# Reshaping a minibinder against a DUF5103 protein

The target is a DUF5103 domain-containing protein from Bacteroidota.

Target sequence: MKRSLIFFVTIFFANFLIAQEQLPDFSVYKVSGRVVVSWTHNYPVVKQISIQRSHDSKNFFKTIATMPDPSLQENGFADRQVPYDSMYYRIYILLDQGHYIVTKAKKPVADTSGAADAYEEKLPETNNKAVLPSGFMPSQYVFTAIDNYVKVELPNDQRKYGIKFYSENYQPLFELDNIKERKFKLDRTYFFTSGYINFELYADGKLIEKHKFYLPKS

Starting binder: SLEELIYAQARIYLDHGADMTDEQSLELYYNAAREFDISLTLEDREEILQIIRDNPEKFPGARRRR

This is the structural model for those sequences.
């Protein structure tokens, strides 16, 4: 083990001069309405490992979890809040001195053997805390932008989208039907309130996200 | 750029920090970071907060609430 670590460090410095990359082993499986991401690595110093997800294979990746113990050489994460079927996953790894690695994106593969389901049960309980401290992941689709407008960013596909907006107490506010634009902003005056705004996002009439966003007092 | 993100986070704390929970602040941090195409981590958030605390003349009125 210690010989392998010394050997690995020596090879890393030598291979750095020839621009060789070392990527972790990385697997993504779909398991009964959730996605299990697993990896192994042999890096001597790991400052951060984050699981990133997007509806697109190359763009719009968002961090959905950051591992509480990035030093673990074998670890995984179960994404239980998958917004729809066609998601892509990748791993961001922050190494020492600002060096980082980003894996290629992968689509989940069906867990036909049940091995990924069984692996999920072996994951450290602290991984249940990998989501942001509040357990809240901001919506990828409807959120408060830095300029205090409400930004809507919908997938660039052929589906017909609709959004229903509700107050914090789930009283109806207004709806958008047959949305043609994929990126647009709403003035905060449409909501008549501040605080949490609840919404339901529909694609082709099917609910794909039920979420909320925080709209601060102006 | 990262500098623009730091100023945006400080402005959020100046404008709203007394009236926000840590969860609400984190959400606005996350949203701001994505507008600058930056993947926010828990470590990045804590580092940005430390920069704000260490530079009170650049970020007047910033404070934390729990």

All structures and binding outcomes here are computational predictions, not measurements.

## Helix 2 and its neighbors

The first design, Q24A+E43D, gives a predicted loss against the starting binder, our initial baseline. The binder's Gln24 rests against the target's Tyr196 and Tyr214, while its Glu43 has no consistent partner. Alanine probably covers too little of those rings, but the new complex is too uncertain to confirm this.

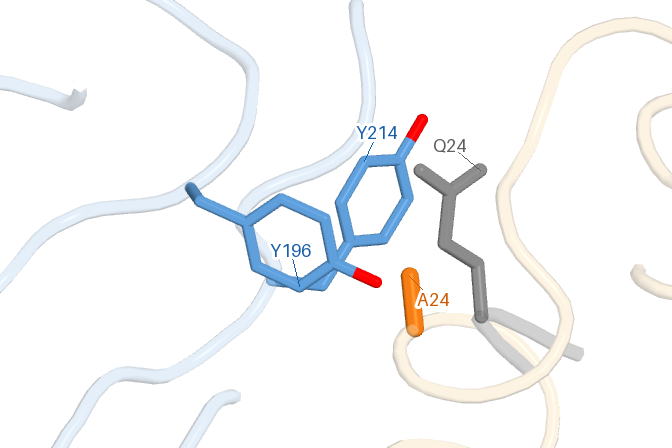
Q24A overlaid on the earlier pose by target Tyr196 and Tyr214, with the old side chain gray, the new one orange and target residues blue. Here and below, any dashes link polar atoms that lie close in one sampled model; the text follows the consensus of the predictions, so the two can differ.

E23H+F36I brings a large predicted loss. The binder's Glu23 only grazes the target, whereas Phe36 leans on target Ile146. A smaller, branched isoleucine may fit there less well, though no reliable binding arrangement emerges and either change could be responsible.

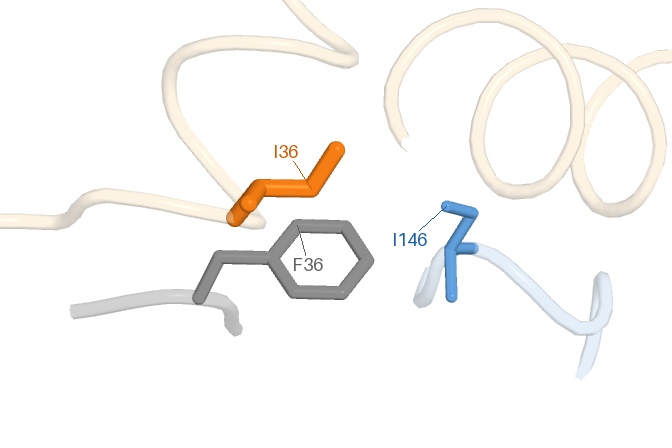
F36I overlaid on the earlier pose, beside target Ile146.

With L26E+N31W, the predicted loss is large. Binder Leu26 meets target Leu132, and binder Asn31 lies against target Phe143 while hydrogen-bonding to the backbone of Thr144. Charging a greasy contact and crowding a polar one are both plausible reasons why the binder no longer docks convincingly.

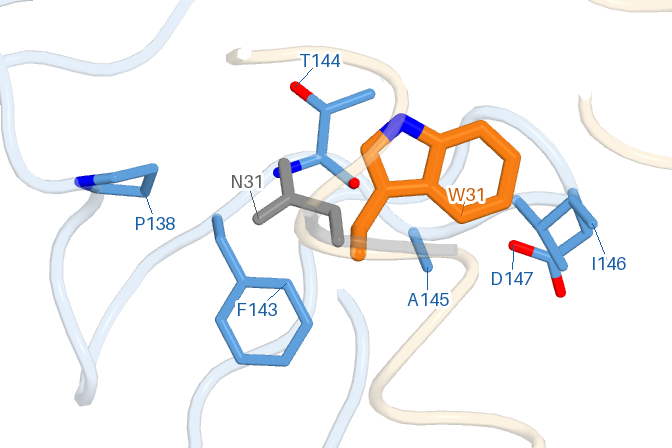
N31W overlaid on the earlier pose, near target Phe143, Thr144 and Ile146.

A32V+L42Q produces a predicted loss. The binder's Ala32 brushes target Ile146, and Leu42, on helix 3, touches target Pro133. Glutamine may be too polar for the proline ring, or valine awkward in the helix, but the placement is too doubtful to tell.

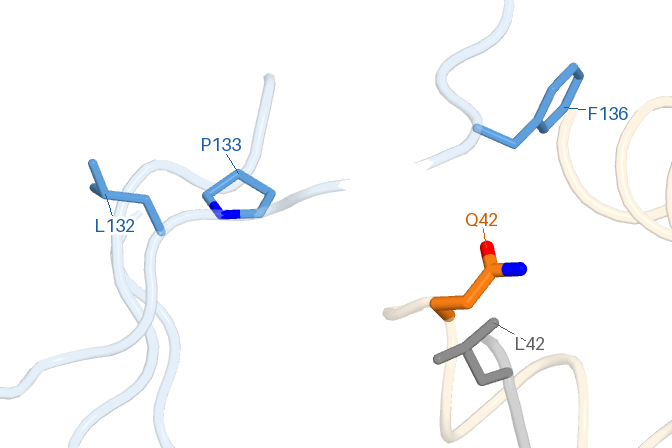
L42Q with target Leu132, Pro133 and Phe136.

## The outer helices and the central contacts

Q9M+P60A yields a large predicted gain and becomes the baseline. Neither binder position, in helices 1 and 4 respectively, holds a lasting target contact before or after, so direct contacts do not explain it. The binder does reposition. Methionine and alanine both suit helices and might steady its fold, though their contributions cannot be separated.

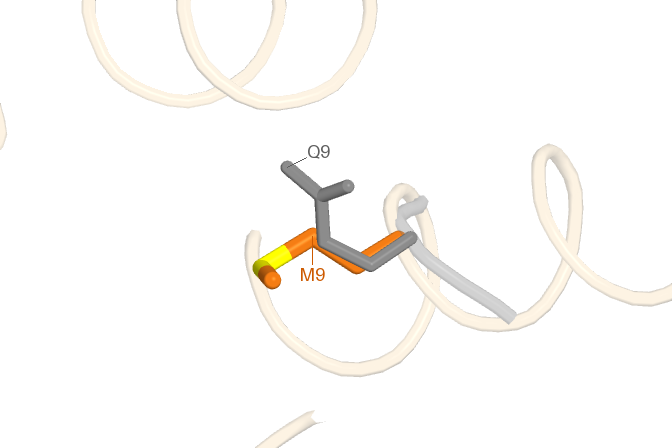
Q9M, with the old binder overlaid on the new pose and no target residue close enough to draw.

For E27D+E57M, the result is a large predicted loss. Binder Glu27 reaches target Pro138, Phe213 and Tyr214 and hydrogen-bonds to the Tyr214 backbone. Aspartate, one carbon shorter, only skims them, and binder Asn31 also loses its bond to target Thr144. Reach probably matters, although the change at binder position 57, away from the interface, could contribute.

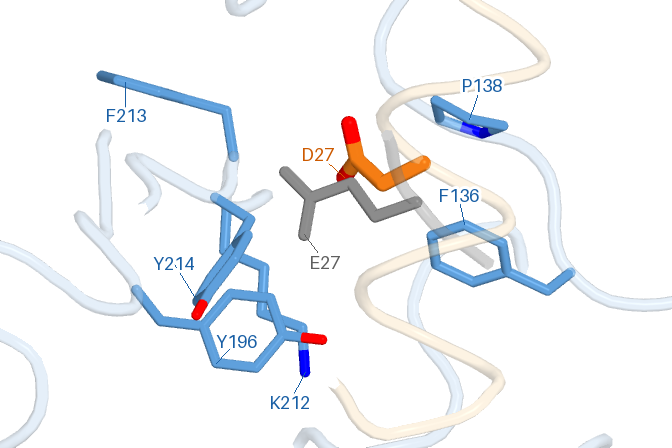
E27D with target Pro138, Phe213, Tyr214 and their neighbors.

Q24E+E35D also comes out as a large predicted loss. Binder residue 24 still meets the two target tyrosines. Residue 35 keeps its contacts with target Ala145 and Ile146, its hydrogen bond to the Ile146 backbone and its salt bridge to Lys151. The binder moves, but these retained contacts offer no explanation.

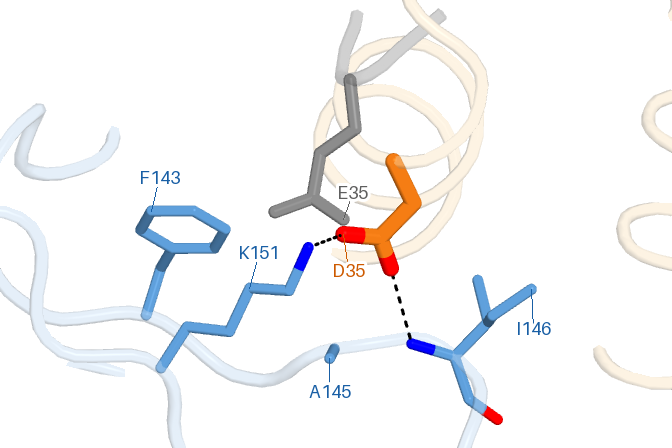
E35D with target Phe143, Ala145, Ile146 and Lys151.

A62L leaves the prediction essentially unchanged, and the baseline stays. Neither side chain at this helix 4 position engages the target, so the added bulk apparently has nothing to grip.

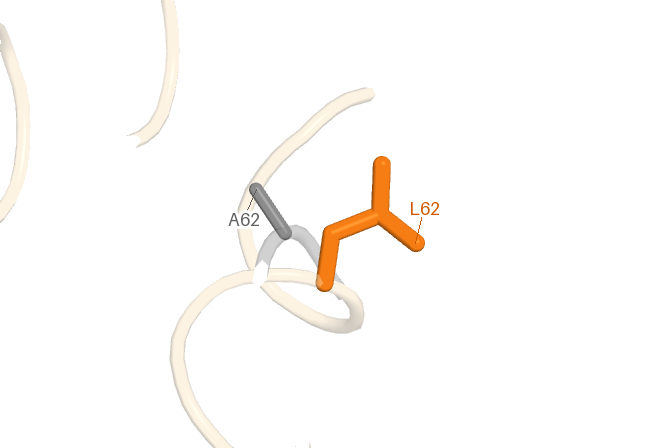
A62L, with the old binder overlaid on the new pose and no target residue within drawing range.

## Helix 3 and the target loop around Pro133

E46Q delivers a large predicted gain and joins the baseline. Binder Glu46 has no stable partner, and Gln46 only brushes target Pro133. Elsewhere, binder His16 gains a hydrogen bond to target Asn148, and binder Glu23 moves from target Phe136 to Leu132 and bonds to the Ser134 backbone. Binder Glu27 releases target Pro138 and Phe213. Removing the charge seems to help indirectly, by letting the binder settle differently.

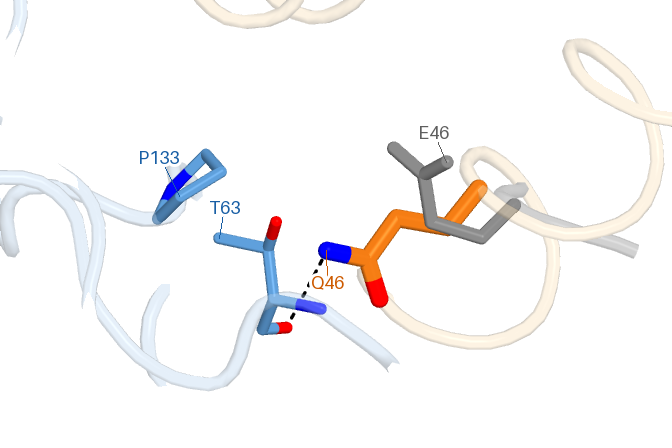
E46Q near target Thr63 and Pro133, with the old binder overlaid on the new pose.

Q46E+A60P, which restores two starting residues, shows a large predicted loss. Binder residue 46 leaves target Pro133, and binder Glu23 loses its hold on target Leu132 and Ser134. This fits a preference for glutamine at 46, but leaves the separate effect of proline at 60, still out of contact, unresolved.

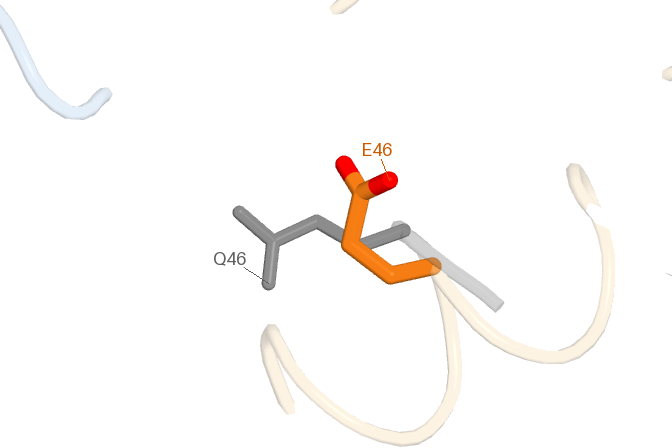
Q46E, with the old binder overlaid on the new pose and no target residue near enough to show.

## The nonpolar contacts of helices 2 and 3

L28K+F36K leads to a large predicted loss. Binder Leu28 nestles against target Thr144 and Pro216, and binder Phe36 covers target Ile146. Lysines bring charge to both largely nonpolar contacts, which may be why no dependable complex is modelled.

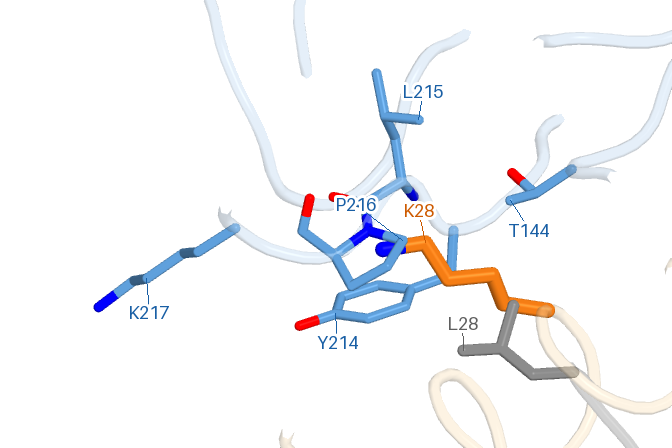
L28K overlaid on the earlier pose, near target Thr144, Tyr214 and Pro216.

The outcome of E35I+L42Y is a large predicted loss. Binder Ile35 stays beside target Ala145 and Ile146, but lacks glutamate's backbone hydrogen bond and Lys151 salt bridge. Binder Leu42 lies along the target loop from Ala130 to Pro133, whereas the bulkier Tyr42 ends up at target His99. Either disruption could be costly.

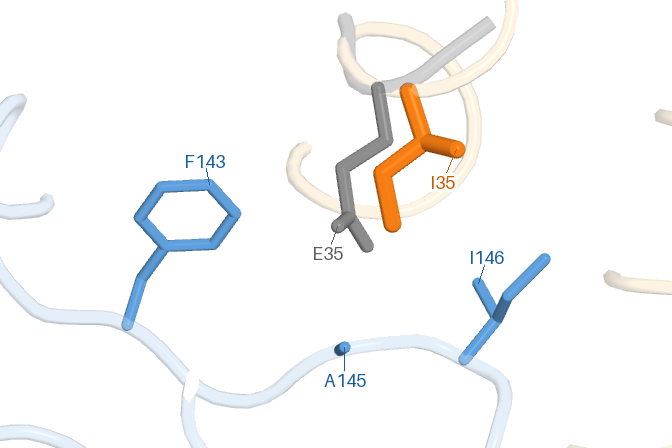
E35I by target Phe143, Ala145 and Ile146, with the old binder overlaid on the new pose.

L28T alone causes a large predicted loss. With the binder's leucine gone from between target Thr144 and Pro216, no trustworthy docking remains. Threonine is shorter and more polar, so this and the lysine design both suggest a need for a sizeable nonpolar side chain.

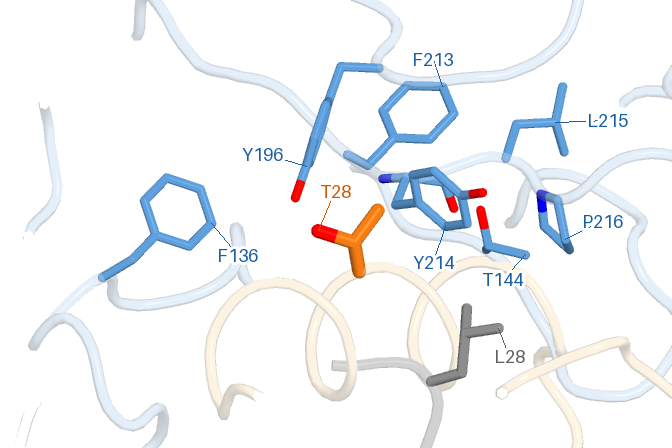
L28T overlaid on the earlier pose, near target Thr144, Tyr214 and Pro216.

## The binder's loop and the adjoining helix

T21V registers a large predicted loss. Neither residue makes a steady contact with the target, yet binder His16 loses its hydrogen bonds to target Asn148 and Lys217, and binder Met20 leaves target Tyr214. A threonine just before a helix often caps it with its hydroxyl. Valine cannot, which might unsettle the loop that positions these contacts.

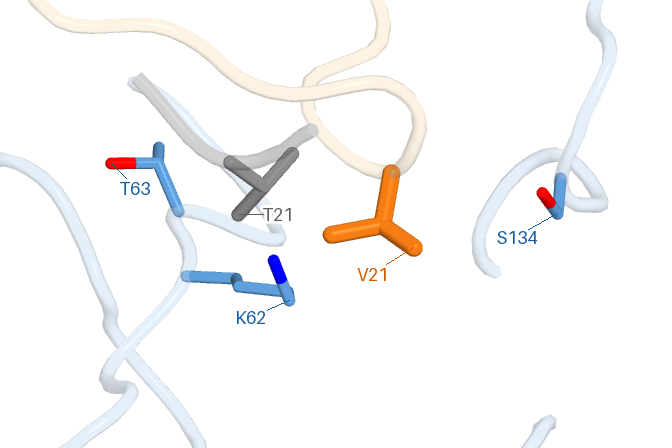
T21V near target Lys62, Thr63 and Ser134, with the old binder overlaid on the new pose.

From M20W+A32Y comes a large predicted loss. Binder Tyr32 makes fuller contact with target Ala145 and Ile146 than alanine does, but Trp20 only grazes target Tyr214, where methionine fits closely. Binder His16 also loses target Asn148, Pro216 and Lys217. One or both rings may push the binder out of position.

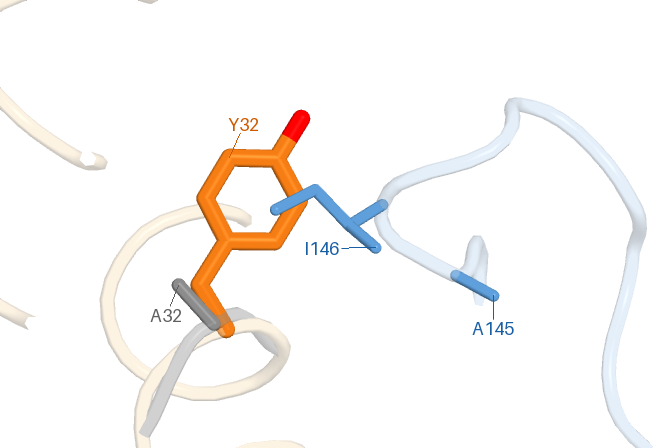
A32Y beside target Ala145 and Ile146, with the old binder overlaid on the new pose.

E27Q results in a predicted loss. Binder Gln27 keeps the bond to the target's Tyr214 backbone, adds one to Tyr196 and trades Leu132 for Phe136 and Pro138. However, the bonds from binder His16 to target Asn148 and from binder Glu23 to the target's Ser134 backbone disappear. Alongside the aspartate design, this suggests that both length and charge matter here.

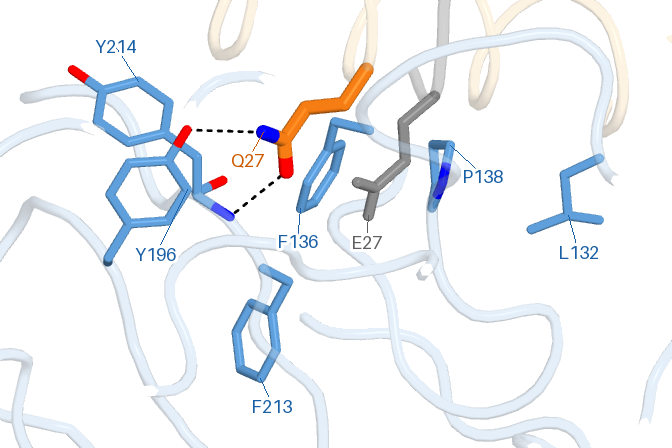
E27Q with target Leu132, Phe136, Pro138, Tyr196 and Tyr214.

L26N incurs a large predicted loss. The baseline's Leu26 sits against target Pro133, while Asn26 merely brushes target Tyr100 in a different binding arrangement. As with the glutamate tried here, a polar side chain seems a poor match for this nonpolar stretch of target loop.

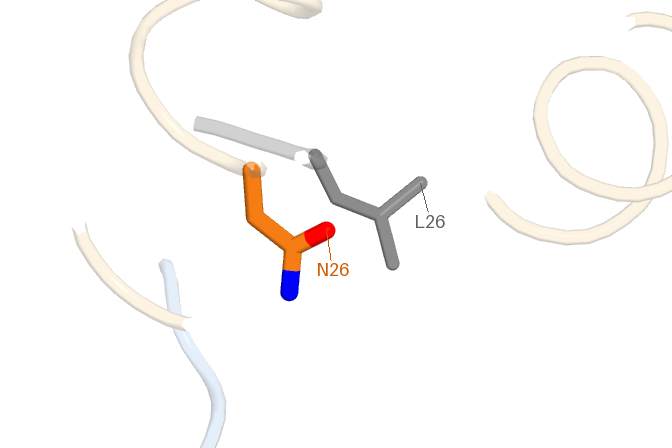
L26N, with the old binder overlaid on the new pose and no target residue close enough to draw.

## What this target wants

The best design is Q9M+E46Q+P60A, a large predicted gain over the start, with a confidently modelled interface.

Final binder: SLEELIYAMARIYLDHGADMTDEQSLELYYNAAREFDISLTLEDRQEILQIIRDNPEKFAGARRRR

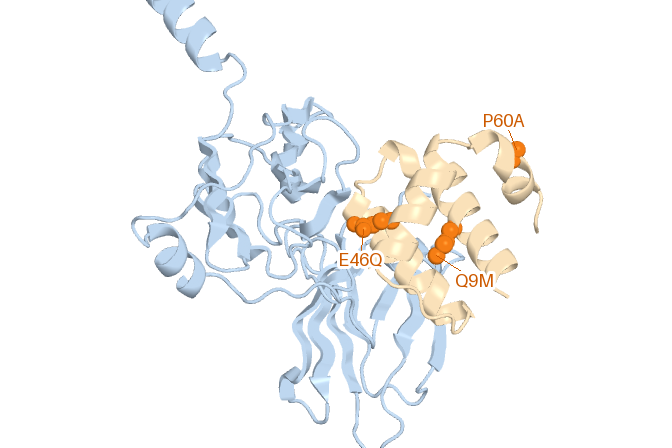
The final complex, with the target pale blue, the binder pale orange and the changed side chains as orange spheres.

The predictions favor a binder whose helix 2 combines nonpolar contacts with hydrogen bonds to the target's backbone. Single changes support keeping binder Leu26 against target Pro133, Leu28 against Thr144 and Pro216, and Glu27 bonded to Tyr214. They also favor binder Thr21 as a likely helix cap and neutral Gln46 at the edge.

Evidence from paired changes is less direct. It supports the binder's polar Asn31 at target Thr144, long acidic Glu35 at Ile146 and Lys151, and Gln24 across Tyr196 and Tyr214. It also supports nonpolar Met20 at target Tyr214, Phe36 at Ile146 and Leu42 along Ala130 to Pro133, plus the binder's Met9 and Ala60 together. Binder His16 and Glu23 supply hydrogen bonds that vanish in several losing designs.

The predictions argue against making the binder's contact leucines polar, shortening Glu27 or Glu35, and adding large rings at positions 20, 31, 32 or 42. They favor preserving these central contacts and tuning the residues around them.